Researcher: The target is an ImmA/IrrE family metallo-endopeptidase from Gammaproteobacteria: MRRRDKFMDELTTLQKILTFLAEIDIEAREAHIEQKTFLPGILIDKGKLIFDKDKMKNPGDLLHEAGHIAVTEFAARGTLSGDVYTAGHSPADEMAAIAWSWAALQFIGLPSQILFHQDGYKGASENYIETFSQGQGFGYPMLVYYGLCLAPETKEGYPSMCSWLRD

The starting binder is a nanobody, numbered sequentially along its chain: QVQLVESGGGLVQPGGSLRLSCVASGFPPGIYSMNWFRQAPGKEREFVAGVFSEGGLTYYADSVKGRFTVSRDDAKNTVYLQMNSLKPEDTGVYYCKREDLERVTWLWGQGTQVTVSS

This is the structural model for those sequences.
């Protein structure tokens, strides 16, 4: 355990996130992104993540965008492209993606500030960290409704996940 | 200042129906969700049903899906929970919860008792 923990500690935050995404079958590909994106250096192309290492500021944003892919129905996932905000995602989709990304963060074992960083969430990152850390996080009922996890009051309930990708 | 007030609880026989109301007042405009939770004696509070302020998406716990319907009336700042085909296991205190999705804050109502018994 300690030798494995020390080995994992030497992986970068980005490498840990990419390893997780590969394990759950969310493709992430490095490429140059010429256009300006809402999340610096990240976009979705036909249900797959594209990231530009030179432009990306916060690797935790990959988990947020992965959340949008994950909570999108399988039949619609392959048509998901571009900036999620301009693609017309609802507040329900946003909160489901946030709840999903928090569960992913806990599973990987990354610090809360990796996801809820100072540059994002319209300055509400500290509120998100406090709310989710206290077990008061929003959006998990959507994940339960989608069949991705059990209710948090059960033994293996949220933030533990039964599945990472919505059918 | 800000307030959530539940009403409509009571005693009902198995198979009966009740309609709960949650009236919200004093809240700033914005994007939010309204949620119903319930708590039976000796158990933790559990999610029942919810609705988002934008798009009107509703979502339900498996135990109530097909029997309960959540709806809202924006003109009255009210969210309803229509509970049909009630069972003894639906007994508990029902709470309204408002989640402000922009400020990342929440507020609970005081609850209304629902008892399903012969």
């Amino acid at each position: 355990m300690r030798r494995r923990d020390k080995f994992m500690d030497e992986l970068t935050t980005l490498q840990k996130i990419l390893t997780f995404l590969a394990e759950i079958d969310i493709e992430a590909r490095e490429a140059h992104i010429e256009q300006k994106t809402f999340l610096p250096g990240i976009l979705i192309d036909k249900g797959k993540l594209i990231f530009d290492k030179d432009k990306m500021k916060n690797p935790g944003d990959l988990l947020h965008e992965a959340g949008h892919i994950a909570v999108t129905e399988f039949a619609a996932r392959g048509t998901l492209s571009g900036d999620v905000y301009t693609a017309g995602h609802s507040p329900a989709d946003e909160m489901a993606a946030i709840a999903w990304s928090w569960a992913a963060l806990q599973f990987i074992g990354l610090p809360s500030q990796i996801l809820f960083h100072q540059d994002g969430y319209k300055g509400a990152s500290e509120n998100y960290i406090e709310t989710f850390s206290q077990g008061q996080g929003f959006g998990y009922p959507m994940l339960v409704y989608y069949g991705l996890c059990l209710a948090p009051e059960t033994k293996e309930g949220y933030p533990s996940m039964c599945s990472w990708l919505r059918d | 200042q800000v307030q959530l007030v539940e009403s409509g609880g009571g005693l009902v026989q198995p198979g009966g129906s009740l309609r709960l109301s949650c009236v919200a007042s004093g809240f700033p405009p914005g994007i939010y969700s309204m949620n119903w939770f319930r708590q039976a004696p000796g158990k933790e509070r559990e999610f029942v049903a919810g609705v988002f302020s934008e798009g009107g998406l509703t979502y339900y716990a498996d135990s109530v899906k097909g029997r309960f319907t959540v709806s809202r009336d924006d003109a009255k700042n009210t969210v309803y929970l229509q509970m049909n085909s009630l069972k003894p296991e639906d007994t508990g205190v029902y709470y309204c919860k408002r989640e402000d999705l922009e400020r990342v804050t929440w507020l609970w109502g005081q609850g209304t008792q629902v008892t399903v018994s012969s």

Where do they meet?

Modeller: The binder's CDR1 and CDR2 lie against target Pro91, with CDR2 also reaching Ala92, Pro141, Met142 and Tyr145. CDR3 covers target Met95, Asn127, Tyr128 and the loop residue Phe138. All structures and outcomes here are predictions, and none rests on a binding measurement.

Researcher: The first step mutates binder Phe52 to Glu and Trp106 to Tyr. What happens?

Modeller: The pair is expected to reduce affinity. In CDR2, Phe52 rests against target Pro91, Ala92 and Met142, whereas Glu only grazes Ser90, Pro91 and Ala92. In CDR3, Tyr keeps the tryptophan's contacts with target Thr131, Gln136 and Phe138. Lost nonpolar contact may matter, but neither mutation is isolated.

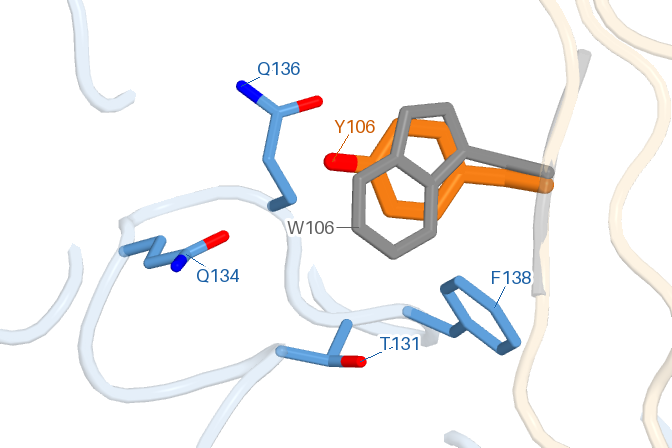
Trp106 to Tyr near target Thr131, Gln136 and Phe138, with the old side chain gray, the new orange and the target blue. These views use one predicted model apiece and draw its polar contacts as dashes; the description keeps to bonds found in a majority of the models.

Researcher: And Asp100 to Gly in CDR3?

Modeller: It is predicted to be very harmful. Asp100 only brushes target Phe138, yet the variant has no reliable placement. Glycine's flexibility may unsettle the loop.

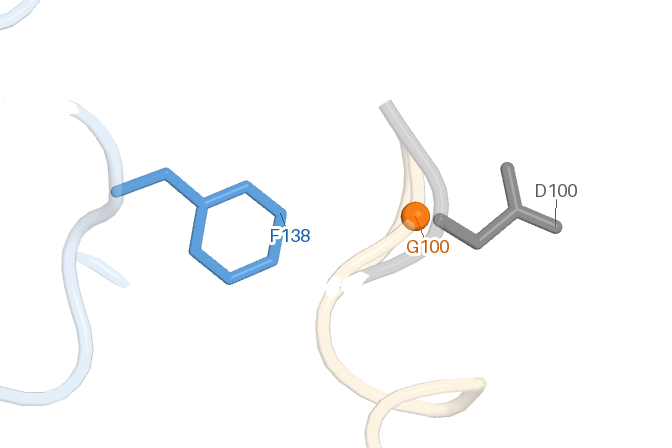
Asp100 to Gly, overlaid on the earlier pose, beside target Phe138.

Researcher: What about Ser33 to Asn in CDR1?

Modeller: This is expected to enhance affinity, and it becomes the current lead. Neither residue touches the target consistently, so contacts leave the gain unexplained.

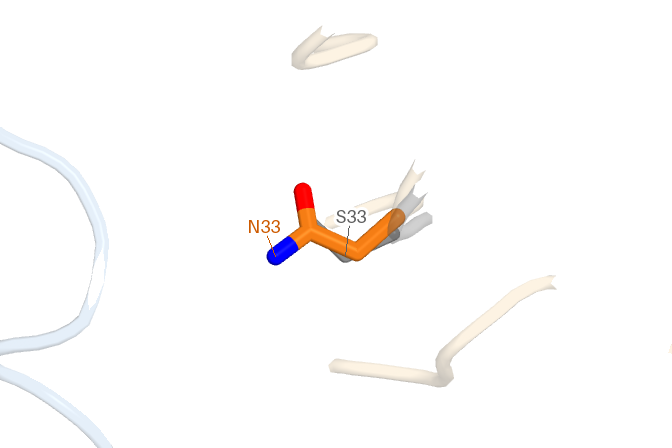
Ser33 to Asn, with no target residue close enough to draw.

Researcher: Next, Ile31 to Thr with Tyr59 to Arg?

Modeller: Expect a sharp drop in affinity. In the lead, Ile31 of CDR1 meets target Pro91, and Tyr59 of CDR2 covers Pro141, Met142 and Tyr145. The variant's position is uncertain; more polar side chains may suit these largely nonpolar partners poorly.

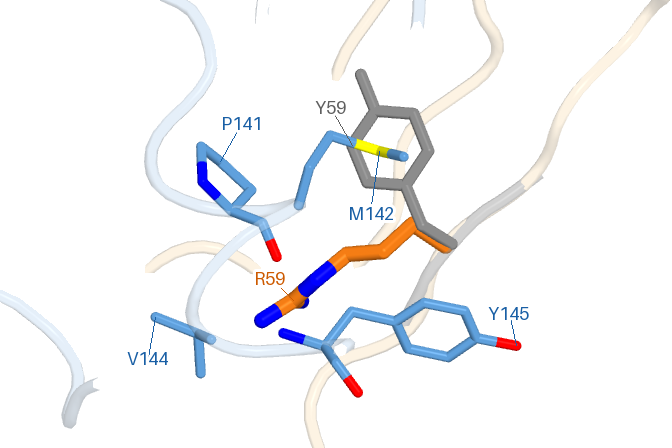
Tyr59 to Arg, overlaid on the earlier pose, near target Pro141, Met142 and Tyr145.

Researcher: How does Phe52 to Glu fare alone?

Modeller: On the current lead, it is predicted to be very harmful. The ring that covers target Pro91, Ala92 and Met142 is gone, and no dependable pose emerges. In this setting, a carboxylate apparently cannot replace it.

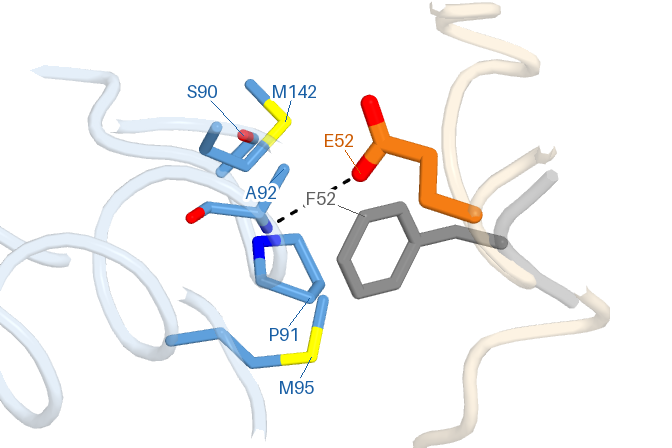
Phe52 to Glu near target Ser90, Pro91, Ala92 and Met142.

Researcher: Suppose Glu99 goes to Ile and Val104 to Ser, both in CDR3.

Modeller: Predicted affinity falls steeply, and the pose becomes doubtful. Glu99 ordinarily touches target Phe138, while Val104 nestles against Asn127, Tyr128 and Phe138. Serine offers those rings less nonpolar surface, though either mutation could be responsible.

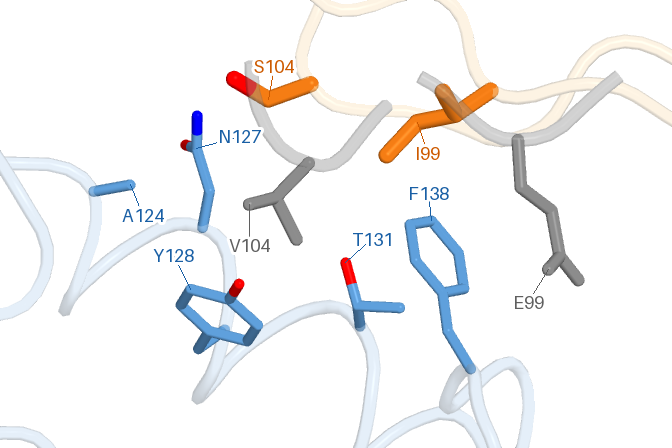
Val104 to Ser and Glu99 to Ile, overlaid on the earlier pose, near target Asn127, Tyr128 and Phe138.

Researcher: What of Tyr59 to Leu with Val104 to Met?

Modeller: Together they are expected to reduce affinity greatly, with no trustworthy pose. Both replacements are hydrophobic, so shape may matter: leucine lacks the flat ring facing target Pro141, Met142 and Tyr145, and methionine is longer than the valine beside Tyr128.

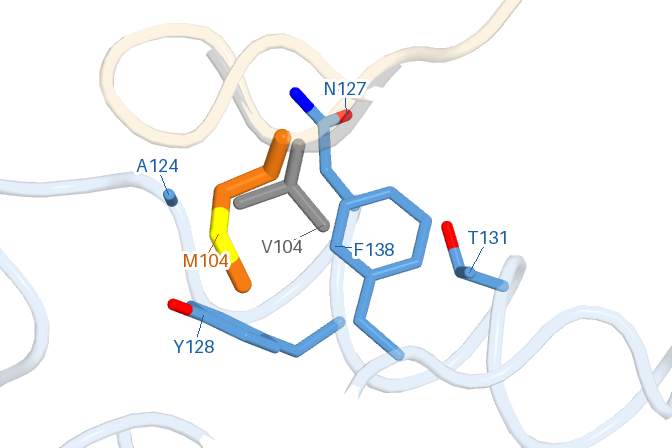
Val104 to Met, overlaid on the earlier pose, near target Asn127, Tyr128 and Phe138.

Researcher: And Glu99 to Met with Trp106 to Asn?

Modeller: The prediction is very harmful, with placement unresolved. Both original residues touch target Phe138, and Trp106 also reaches Thr131 and Gln136. Losing its broad ring is one plausible cause.

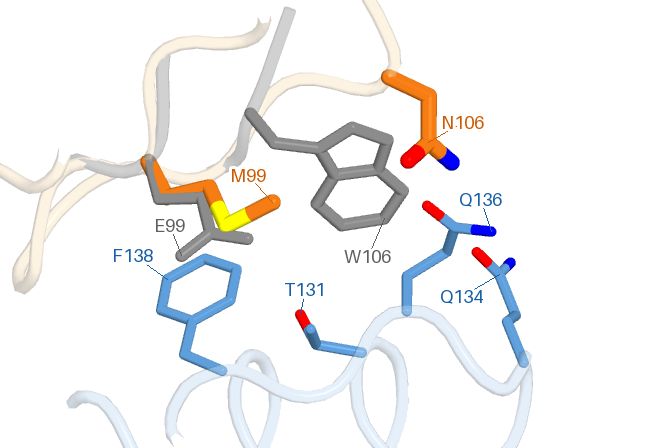
Trp106 to Asn and Glu99 to Met, overlaid on the earlier pose, near target Thr131, Gln136 and Phe138.

Researcher: Leu101 to Met, in CDR3?

Modeller: A large loss of affinity is expected. Leu101 sits against target Met95 and Phe138, while the variant cannot be placed reliably. Leucine's branched shape may fit better than a flexible chain.

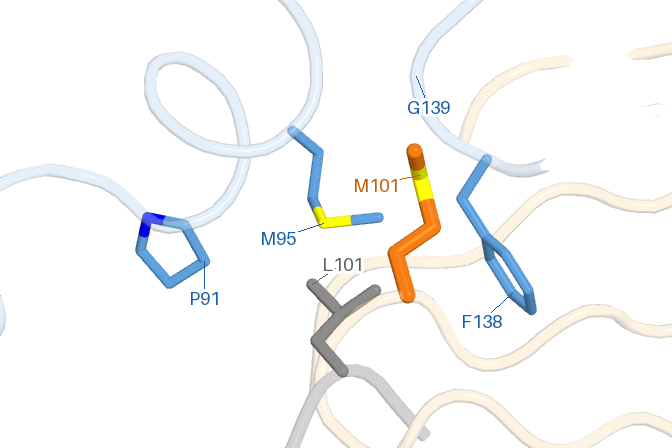
Leu101 to Met near target Met95 and Phe138.

Researcher: How about Phe52 to Glu with Leu57 to Lys, both in CDR2?

Modeller: That combination is predicted to be helpful and becomes the current lead. Glu52 hydrogen-bonds to target Ser90 and touches Ala92, while Lys57 gives up leucine's contact with Met142. The binder shifts: its Asn33 reaches target Ala92 and Met95, its Asn35 reaches Pro141, and its Glu46 leaves the like-charged Glu153. Since Glu52 alone fares badly, Lys57 seems to enable this arrangement without any lasting contact of its own.

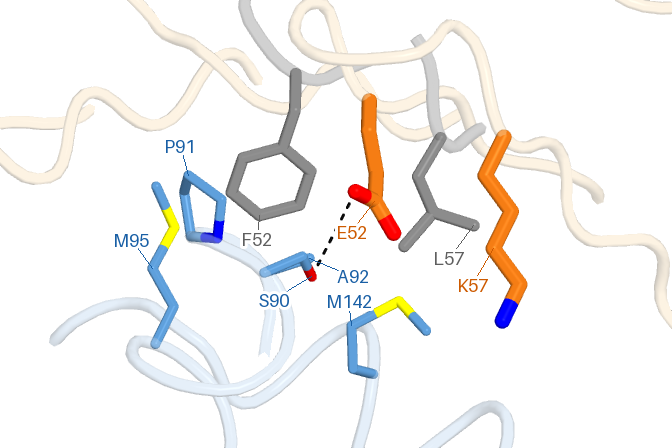
Phe52 to Glu and Leu57 to Lys near target Ser90, Ala92 and Met142.

Researcher: From there, Leu101 to Phe with Trp106 to Tyr?

Modeller: They are expected to reduce affinity severely, leaving the pose unclear. In the lead, Leu101 meets target Pro91, Glu94, Met95 and Phe138, where a ring may fit poorly. Trp106 lies along target Gln136 to Phe138 and hydrogen-bonds to the Gly137 backbone, which tyrosine may not reproduce.

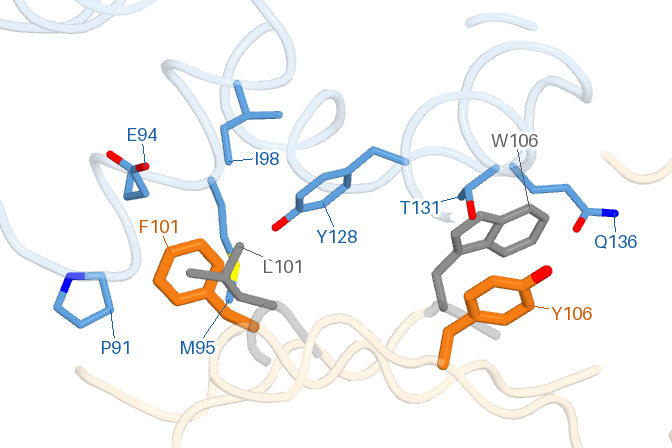
Leu101 to Phe and Trp106 to Tyr near target Pro91, Glu94, Met95 and Gln136.

Researcher: What does Lys97 to Leu do, at the base of CDR3?

Modeller: It is predicted to be harmless, with no clear gain, so the lead stands. Leucine still touches target Tyr140 but loses lysine's hydrogen bonds to it and to the Gly137 backbone. The bond from binder Glu52 to target Ser90 also goes, while binder Trp106 gains contact with Gly135. These bonds appear dispensable here.

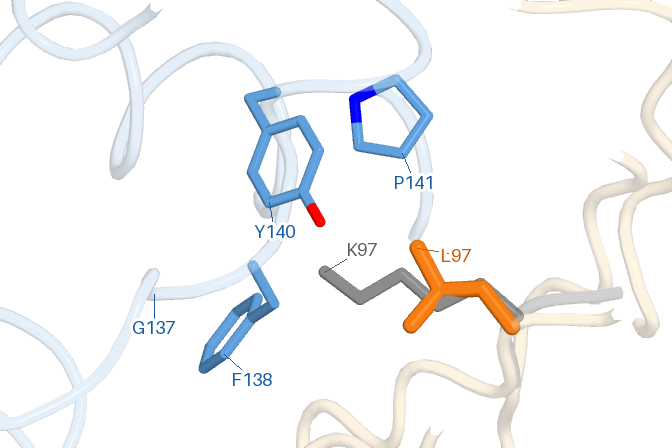
Lys97 to Leu near target Gly137 and Tyr140.

Researcher: And Met34 to Ile with Trp106 to Tyr?

Modeller: Predicted affinity drops heavily, and no convincing pose remains. Met34 in CDR1 has no consistent target contact but may support the fold. Replacing Trp106 again risks its hold on target Gly137, though the blame cannot be apportioned.

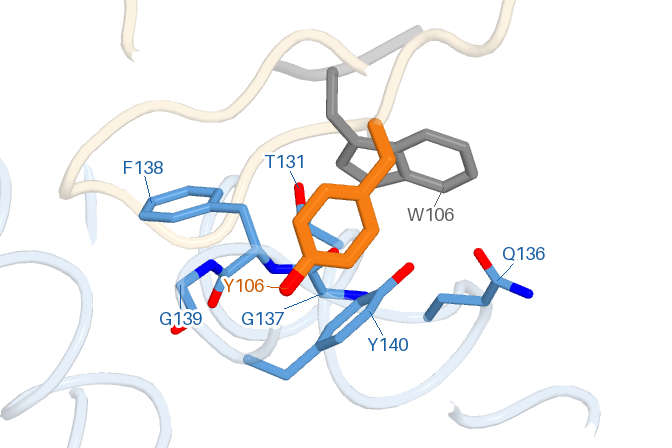
Trp106 to Tyr, overlaid on the earlier pose, near target Gln136, Gly137 and Phe138.

Researcher: Asn33 to Thr with Asn35 to Phe, in CDR1?

Modeller: These are expected to enhance affinity, and both enter the current lead. Thr33 only skims target Ala92 and Met95, but Phe35 extends asparagine's contact with Pro141 to Met142, plausibly covering more nonpolar surface. Binder Arg45 also gains a backbone hydrogen bond to target Glu153, and binder Tyr59 reaches Ala92. Neither mutation earns sole credit.

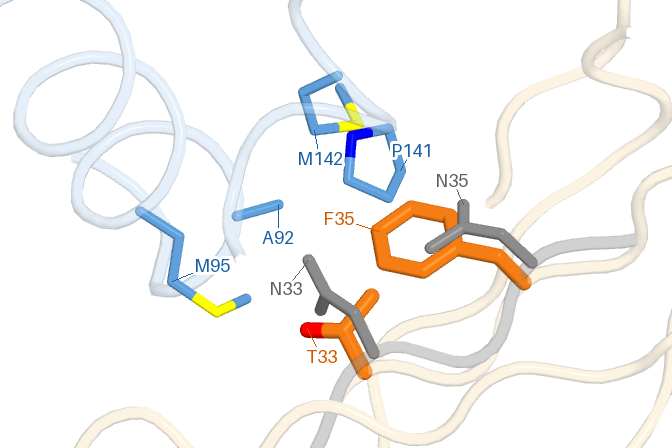
Asn35 to Phe and Asn33 to Thr near target Ala92, Met95, Pro141 and Met142.

Researcher: What follows from Glu52 to Lys with Leu101 to His?

Modeller: The pair is predicted to be very harmful, and its pose is unreliable. Lysine cannot accept a hydrogen bond from target Ser90 as glutamate can, and histidine brings a polar ring where leucine meets Met95 and Phe138. Either might contribute.

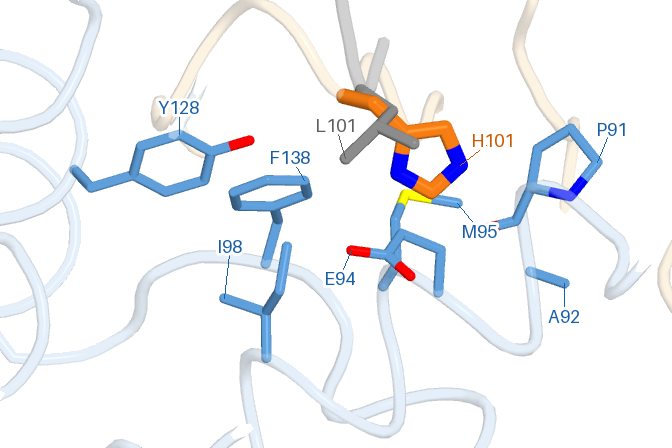
Leu101 to His, overlaid on the earlier pose, near target Glu94, Met95 and Phe138.

Researcher: And Lys97 to Met with Glu99 to Gly?

Modeller: Affinity is expected to fall greatly. Met97 trades lysine's hydrogen bonds for contact with target Pro141. Glu99 touches target Met95, Phe138 and Pro141 and hydrogen-bonds to the Gly139 backbone, whereas glycine merely brushes Met95. Since leucine is tolerated at 97, Gly99 is the likelier cause, though unproven.

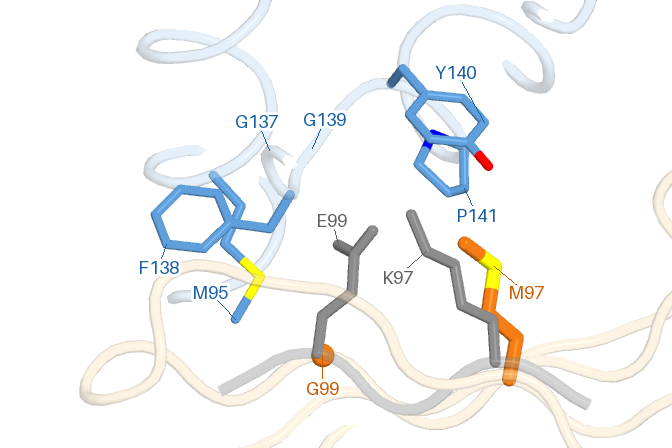
Glu99 to Gly and Lys97 to Met near target Met95, Gly137, Phe138, Gly139 and Pro141.

Researcher: Which design is best overall?

Modeller: The current lead, predicted to be far better than the start, carries Ser33 to Thr, Asn35 to Phe, Phe52 to Glu and Leu57 to Lys: QVQLVESGGGLVQPGGSLRLSCVASGFPPGIYTMFWFRQAPGKEREFVAGVESEGGKTYYADSVKGRFTVSRDDAKNTVYLQMNSLKPEDTGVYYCKREDLERVTWLWGQGTQVTVSS

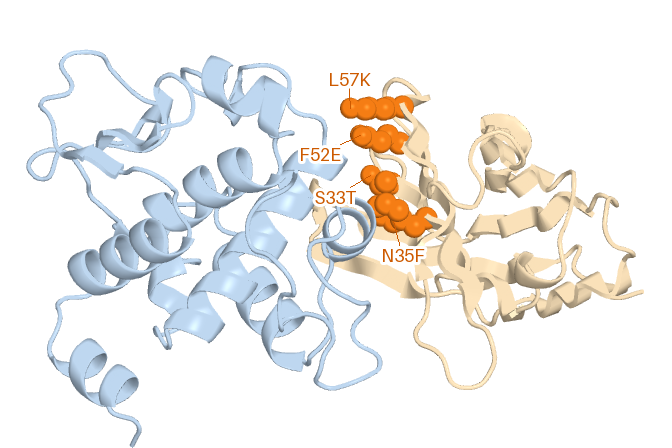
The final complex, with the target pale blue, the binder pale orange and mutated side chains as orange spheres.

Researcher: What does this target want from a binder?

Modeller: The predictions favor aromatic cover over target Pro141, Met142 and Tyr145, supplied by binder Phe35, Phe37, Phe47 and Tyr59. Around target Phe138, they favor branched Leu101 and Val104, broad Trp106, and Glu99 bonding to the nearby backbone. At the edges, binder Ile31 meets target Pro91, binder Arg45 forms a salt bridge with Glu153, and binder Glu52 suits Ser90 when accompanied by Lys57. Position 97 accepts lysine or leucine.

They argue against Glu52 alone, glycine at 100 and even methionine at 101. Replacing Tyr59, Glu99, Val104 or Trp106 also looks risky, although that evidence comes only from paired mutations.